Mutating a minibinder against a putative quinol monooxygenase

A proline set within a helix marks the binding site on this putative quinol monooxygenase from Anaerotignum. The outcomes below rest on assessments of predicted interfaces, so structures and results alike are computed, not measured.

Target sequence: MVVLIAKNTVKEGLQQEFLKLAKEMTVKTRQEKGCISYDLASDQSDAQVFYFIEKYQDEKAVEFHRATEYFRTLVPQIGALRVKPSEVSTCTVVE

Starting binder sequence: SLRAEVLAYLSEPTVENAVRLFRALRKSGMSEDEASRIVARELIRLIERMSPEELRKQKDYIYGFLDGAIEAGFEAFEAVLERLEERARQ

In silico complex, binder last:
């Protein structure tokens, strides 16, 4: 079981545009057989910071997610809204 | 449509229209490698022609797109990133 925590620091004033794209990603990713959960969260102390909190069955499920048409379409657009590259922690579930 | 996006880019060759062209090429069934190489070449041409003022206005958008595209696995855009970084140091 694999967890991804992806911190996205969004350009000031572009949060609504980011959320529109991020919500589309969330809806589509949740339909993947290998996606256990997919959450979009805002940082309570920084209005520019959002997290994707993703859980997948295994590495193959992560590879499937990254190969989808919507991932490869949405990620470049989301990137244009960030102040810096996403910061991703890849975790193995311990408990 | 692909035809509409090709015409838009040819009539007004901007970074934004090149990015739209990339999406249209992929939707048309073109291989992702070929689509990314075509658009990467166009982005390099645009970056090389930009005045310093144009580059200042556009670089954050271009950088963000390239970062996301490289994250998505489109390797052809790595050369564009290198060229952008060279221009930004001038």
């Amino acid at each position: 079981m694999v967890v991804l925590i992806a911190k996205n620091t969004v350009k000031e004033g572009l949060q609504q545009e980011f959320l529109k794209l991020a919500k589309e990603m969330t809806v589509k990713t949740r339909q993947e057989k290998g996606c256990i959960s997919y959450d979009l969260a805002s940082d309570q102390s920084d209005a520019q910071v959002f997290y994707f909190i993703e859980k997948y069955q295994d590495e193959k499920a992560v590879e499937f997610h990254r190969a989808t048409e919507y991932f490869r379409t949405l990620v470049p657009q989301i990137g244009a809204l960030r102040v810096k590259p996403s910061e991703v922690s890849t975790c193995t579930v311990v408990e | 449509s692909l035809r509409a996006e090709v015409l838009a880019y040819l009539s007004e060759p901007t970074v934004e229209n090149a990015v739209r062209l990339f999406r249209a090429l992929r939707k048309s069934g073109m291989s992702e490698d070929e689509a990314s190489r075509i658009v990467a070449r166009e982005l390099i041409r645009l970056i090389e022609r930009m005045s310093p003022e144009e580059l200042r206005k556009q670089k954050d958008y271009i950088y963000g797109f390239l970062d996301g595209a490289i994250e998505a696995g489109f390797e052809a855009f790595e050369a564009v990133l290198e060229r952008l970084e060279e221009r930004a140091r001038q």

The proline is target Pro76. The 90-residue starting binder covers it with Phe65, Ala69 and Ala72 of helix 4, while its Asp67 and Glu71 form salt bridges with target Arg82. All mutations are in the binder, and each mutant is compared with the template, the best design so far.

Mutant 1. Gly64 to Asn with Ala72 to Val, both in helix 4, leaves predicted affinity about the same. Asn64 packs on target Ala80 and hydrogen-bonds to the Arg82 backbone, where glycine made little contact. Val72 keeps target Val75 but trades Pro76 for Phe71. The binder shifts and its Asp67 loses a salt bridge, so gains and losses may cancel. The template stays.

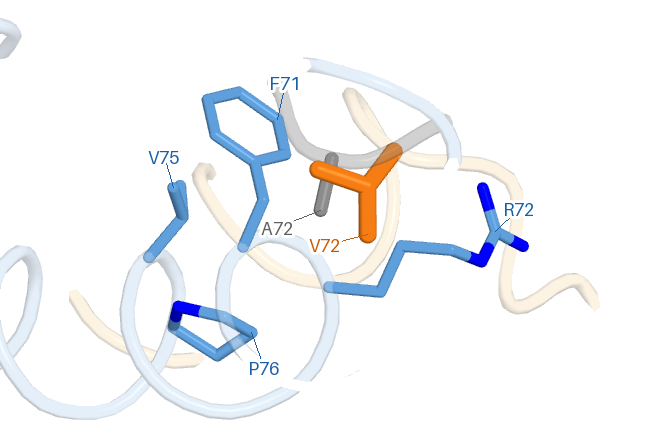
Ala72 to Val near target Phe71, Arg72, Val75 and Pro76, with the old side chain gray, the new one orange and target residues blue. Throughout, dashed lines are the polar contacts of just the one model drawn; the text counts only contacts that most of the models share.

Mutant 2. Gly68 to Lys with Glu71 to Asp underperforms in silico, and no reliable pose emerges. Gly68, in helix 4, lies just off target Val75, Pro76, Gly79 and Arg82, where lysine may be too long and unfavorably charged. Aspartate could also fall short of the salt bridge that Glu71 makes with Arg82.

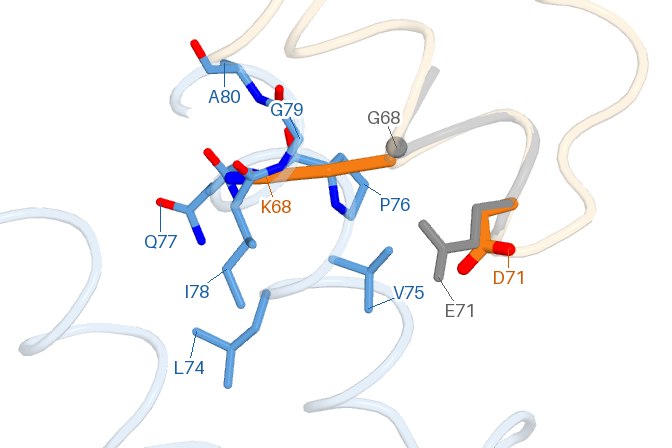
Gly68 to Lys and Glu71 to Asp, overlaid on the template pose beside target Leu74 through Ala80.

Mutant 3. Tyr61 to Phe with Phe65 to Met is expected to reduce affinity. The original helix 4 rings rest on target Ala80 and Pro76, respectively, whereas the mutant cannot be placed with confidence. Losing a hydroxyl or replacing a rigid ring with a flexible chain could be responsible.

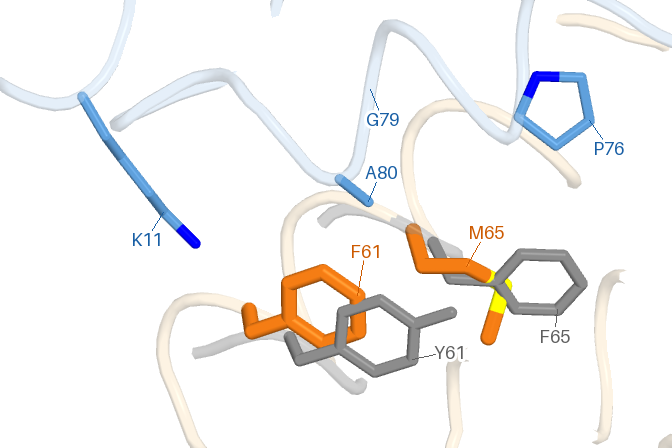
Tyr61 to Phe and Phe65 to Met near target Lys11, Pro76, Gly79 and Ala80.

Mutant 4. Phe22 to Tyr with Leu66 to Ile is expected to enhance affinity greatly. In helix 2, Phe22 had no consistent target contact, but Tyr22 packs on target Ala80. Position 66 stays off the interface. Binder Val19 also reaches Ala80 and Glu16 pairs with target Lys11, while the Tyr61–Ala80 and Phe65–Pro76 contacts disappear. Closer engagement of helix 2 may explain the gain, though neither mutation is tested alone. This mutant becomes the template.

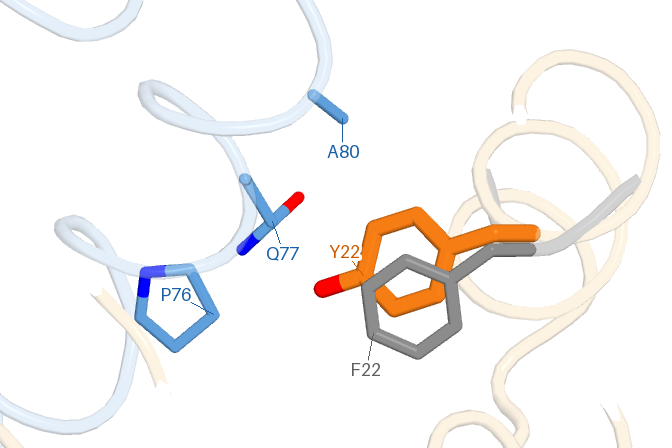
Phe22 to Tyr near target Pro76, Gln77 and Ala80, with the old binder overlaid on the new pose.

Mutant 5. Ala72 to Gln underperforms sharply in silico. The alanine fits against target Arg72 and Pro76, and with glutamine no dependable pose is found. The space probably cannot hold a long polar side chain.

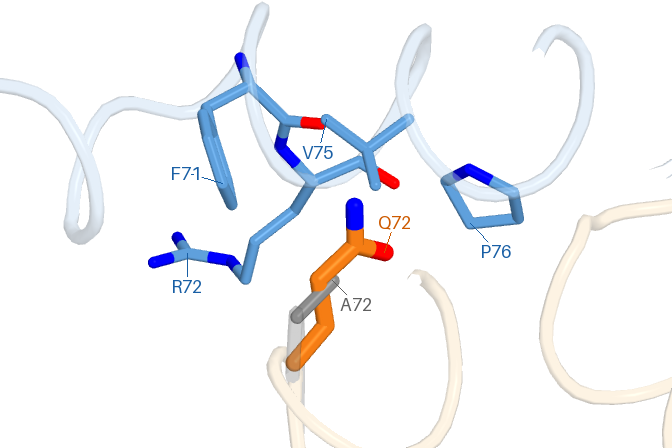
Ala72 to Gln, overlaid on the template pose near target Phe71, Arg72, Val75 and Pro76.

Mutant 6. Arg23 to Ile with Ala72 to Gly is expected to hurt. From helix 2, Arg23 lies across target Leu14, Ala80 and Leu81 and forms a salt bridge with Glu17; the shorter, uncharged isoleucine touches only Gln77. Gly72 makes a backbone hydrogen bond to target Arg72 but lacks alanine's packing on Pro76. Either loss could outweigh a new salt bridge between binder Glu32 and target Arg72.

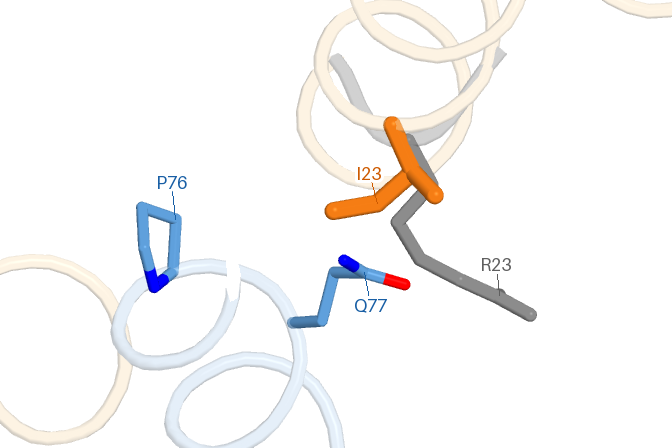
Arg23 to Ile near target Pro76 and Gln77, with the old binder overlaid on the new pose.

Mutant 7. With Ala72 to Tyr, affinity is expected to fall steeply. A large ring replaces the methyl group against target Arg72 and Pro76, and the binder's placement becomes uncertain. Together with the glutamine result, this suggests a size limit.

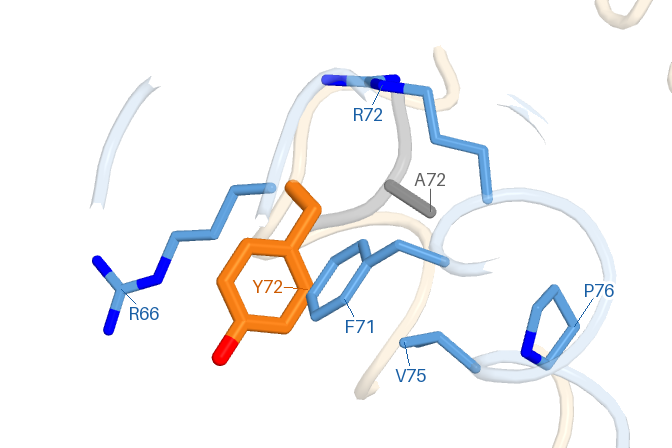
Ala72 to Tyr near target Arg66, Phe71, Arg72, Val75 and Pro76.

Mutant 8. Arg23 to Glu with Leu25 to Ala strongly underperforms in silico and yields no trustworthy pose. Glutamate would bring a like charge toward target Glu17, arginine's former partner. Leu25 has no regular target contact, but shortening it may loosen helix 2 within the binder.

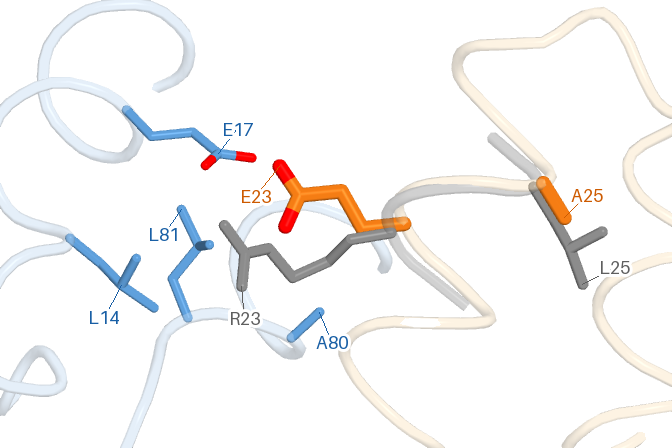
Arg23 to Glu and Leu25 to Ala, overlaid on the template pose near target Leu14, Glu17, Ala80 and Leu81.

Mutant 9. Phe65 to Leu with Ala69 to Phe is expected to hurt considerably. Both positions keep their target partners, Ala80 and Pro76 respectively, so these contacts alone do not explain the drop. Elsewhere, binder Glu16 and Tyr22 lose their hold on target Lys11 and Ala80, and binder Glu32 approaches the like-charged target Glu69. The added bulk at position 69 may displace helix 2.

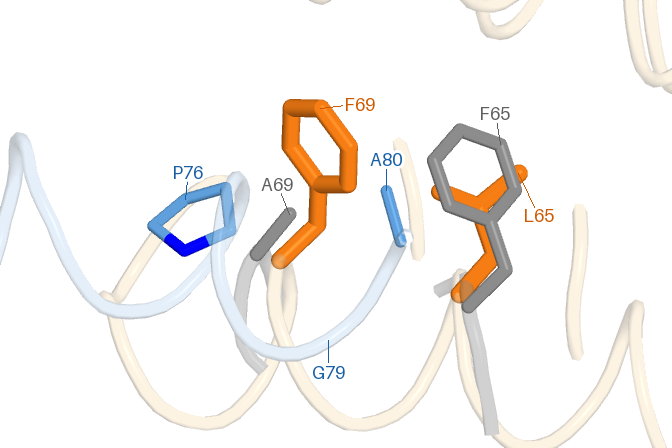
Phe65 to Leu and Ala69 to Phe near target Pro76, Gly79 and Ala80.

Mutant 10. Lys27 to Gln performs on a par with the template in silico. A hydrogen bond replaces this helix 2 residue's salt bridge with target Glu17. A neutral donor appears sufficient, perhaps because binder Arg23 also pairs with Glu17. Lysine is retained.

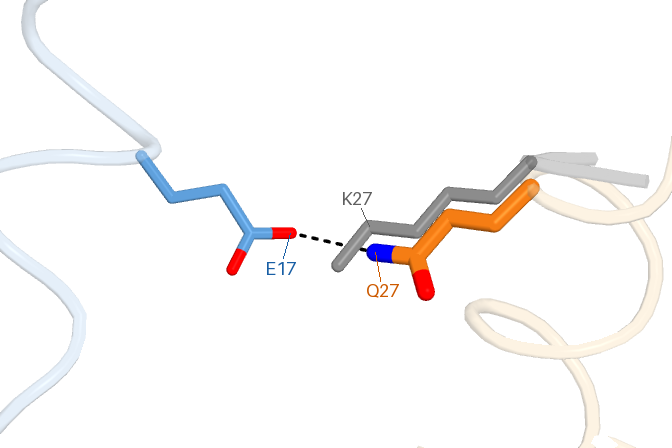
Lys27 to Gln beside target Glu17.

Mutant 11. For Gly68 to Phe with Glu71 to Ala, a large reduction in affinity is expected. No convincing pose remains. A ring may not fit where glycine skims target Val75 and Arg82. Alanine also cannot reproduce the contacts of Glu71, which in this template pairs with target Arg66 and packs on Phe71.

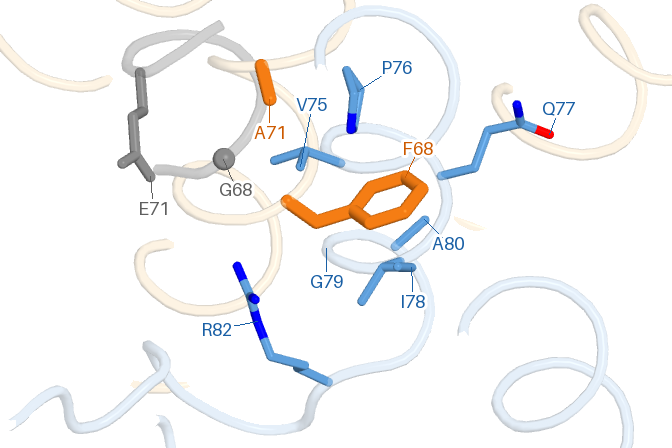
Gly68 to Phe and Glu71 to Ala, overlaid on the template pose near target Val75 through Ala80 and Arg82.

Mutant 12. Glu32 to Ile with Asp60 to Glu underperforms by a wide margin in silico. In helix 3, Glu32 rests on target Pro76, whereas Ile32 meets Glu69 and Arg72, charged neighbors that may suit it poorly. Position 60, in helix 4, moves from grazing target Val83, Lys84 and Pro85 to grazing Lys11. The pose changes, and binder Glu16 and Val19 lose their contacts with target Lys11 and Ala80.

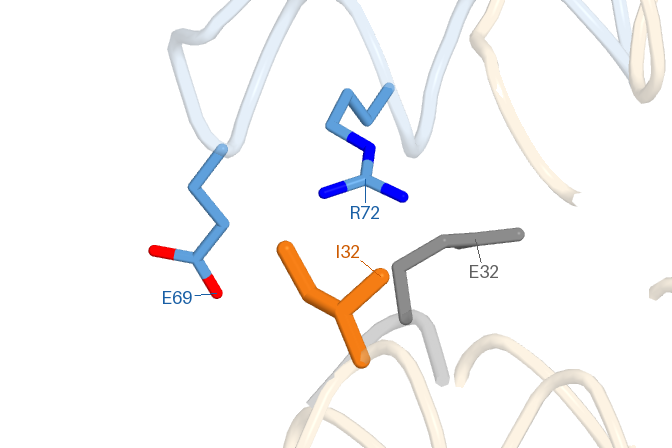
Glu32 to Ile near target Glu69 and Arg72, with the old binder overlaid on the new pose.

Mutant 13. Asp60 to Glu with Phe74 to Arg is expected to reduce affinity severely, and the pose is unresolved. Phe74, in the loop after helix 4, covers target Arg72 and Pro76; arginine removes that ring and may repel Arg72. Asp60 makes only glancing contact, but both mutants carrying Glu60 fare badly, so it may contribute too.

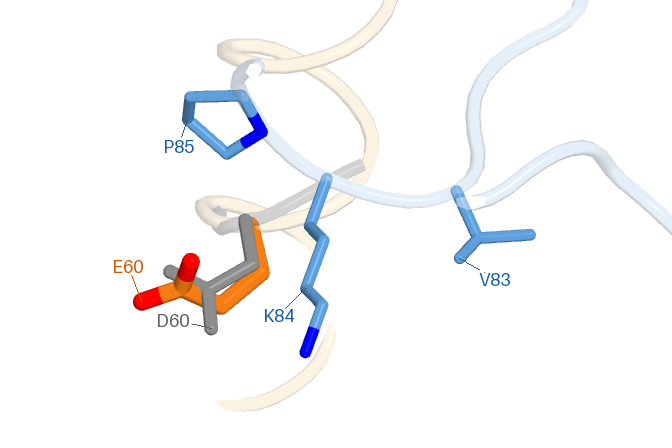
Asp60 to Glu, overlaid on the template pose near target Val83, Lys84 and Pro85.

Mutant 14. Arg26 to Glu is expected to hurt badly. Arginine extends from helix 2 to pack on target Gln77, while glutamate only brushes Thr73 and Gln77. Binder Glu16, Tyr22 and Arg23 also lose packing on target Lys11, Ala80 and Leu14, respectively. Arginine's reach or charge seems to help seat the whole helix.

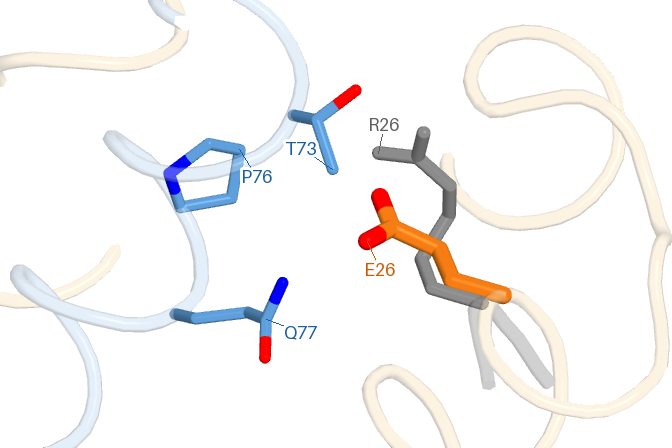
Arg26 to Glu near target Thr73, Pro76 and Gln77, with the old binder overlaid on the new pose.

Mutant 15. Asp67 to Asn with Ala72 to Asp markedly underperforms in silico, with no credible pose. Asn67 removes a negative charge lying loosely near target Arg82, Pro85 and Ser86. Asp72 puts a carboxylate where a methyl group met target Pro76, which is probably costly despite the nearby Arg72.

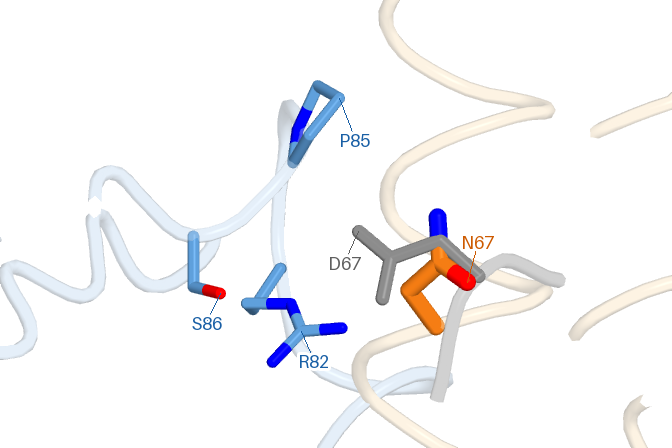
Asp67 to Asn, overlaid on the template pose near target Arg82, Pro85 and Ser86.

Mutant 16. Ile70 to Leu outperforms the template in silico. Neither side chain makes steady contact with the target, so direct interactions do not explain the gain. Leucine favors helices more than isoleucine does and may stabilize helix 4 or improve its internal packing. The mutation is kept.

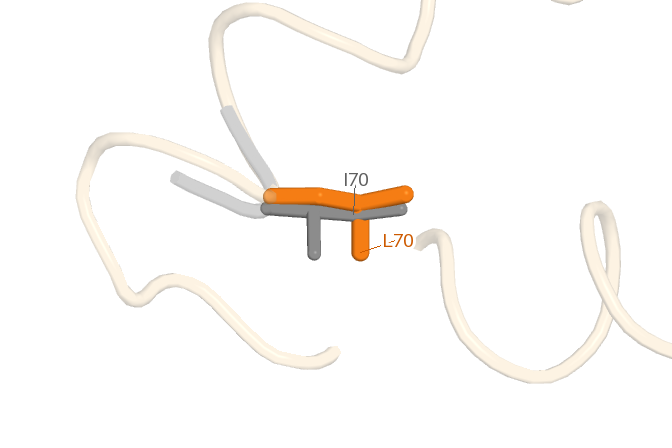
Ile70 to Leu, with no target residue close enough to be drawn.

The best design combines Phe22 to Tyr, Leu66 to Ile and Ile70 to Leu. It far outperforms the starting binder in silico, and its interface is predicted with confidence.

Final binder sequence: SLRAEVLAYLSEPTVENAVRLYRALRKSGMSEDEASRIVARELIRLIERMSPEELRKQKDYIYGFIDGALEAGFEAFEAVLERLEERARQ

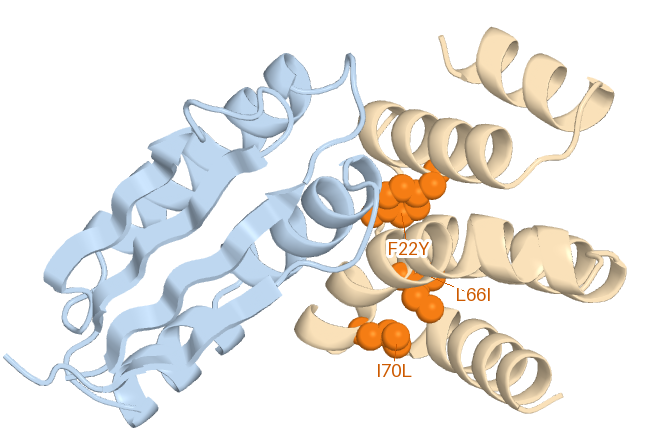
The final complex, with the target pale blue, the binder pale orange and the mutated side chains as orange spheres.

The predictions favor a binder that covers target Pro76 and Ala80 with close, largely nonpolar packing. Binder Ala69, Ala72, Phe74 and Glu32 surround the proline, while Val19, Tyr22 and Phe65 meet Ala80. Along helix 2, long basic side chains are favored: Arg26 against target Gln77, and Arg23 across Leu14 and Leu81 with a salt bridge to Glu17. Position 27 accepts lysine or glutamine. Acidic binder residues 16, 67 and 71 complement target Lys11, Arg82 and Arg66, respectively.

The clearest things to avoid are a long or bulky side chain at binder position 72 and glutamate at 26. Paired mutations argue, less directly, for keeping Gly68 and Ala69 small and retaining Arg23, Glu71 and Phe74. Conservative changes behind the interface, such as leucine at position 70, are expected to help in some cases even without touching the target.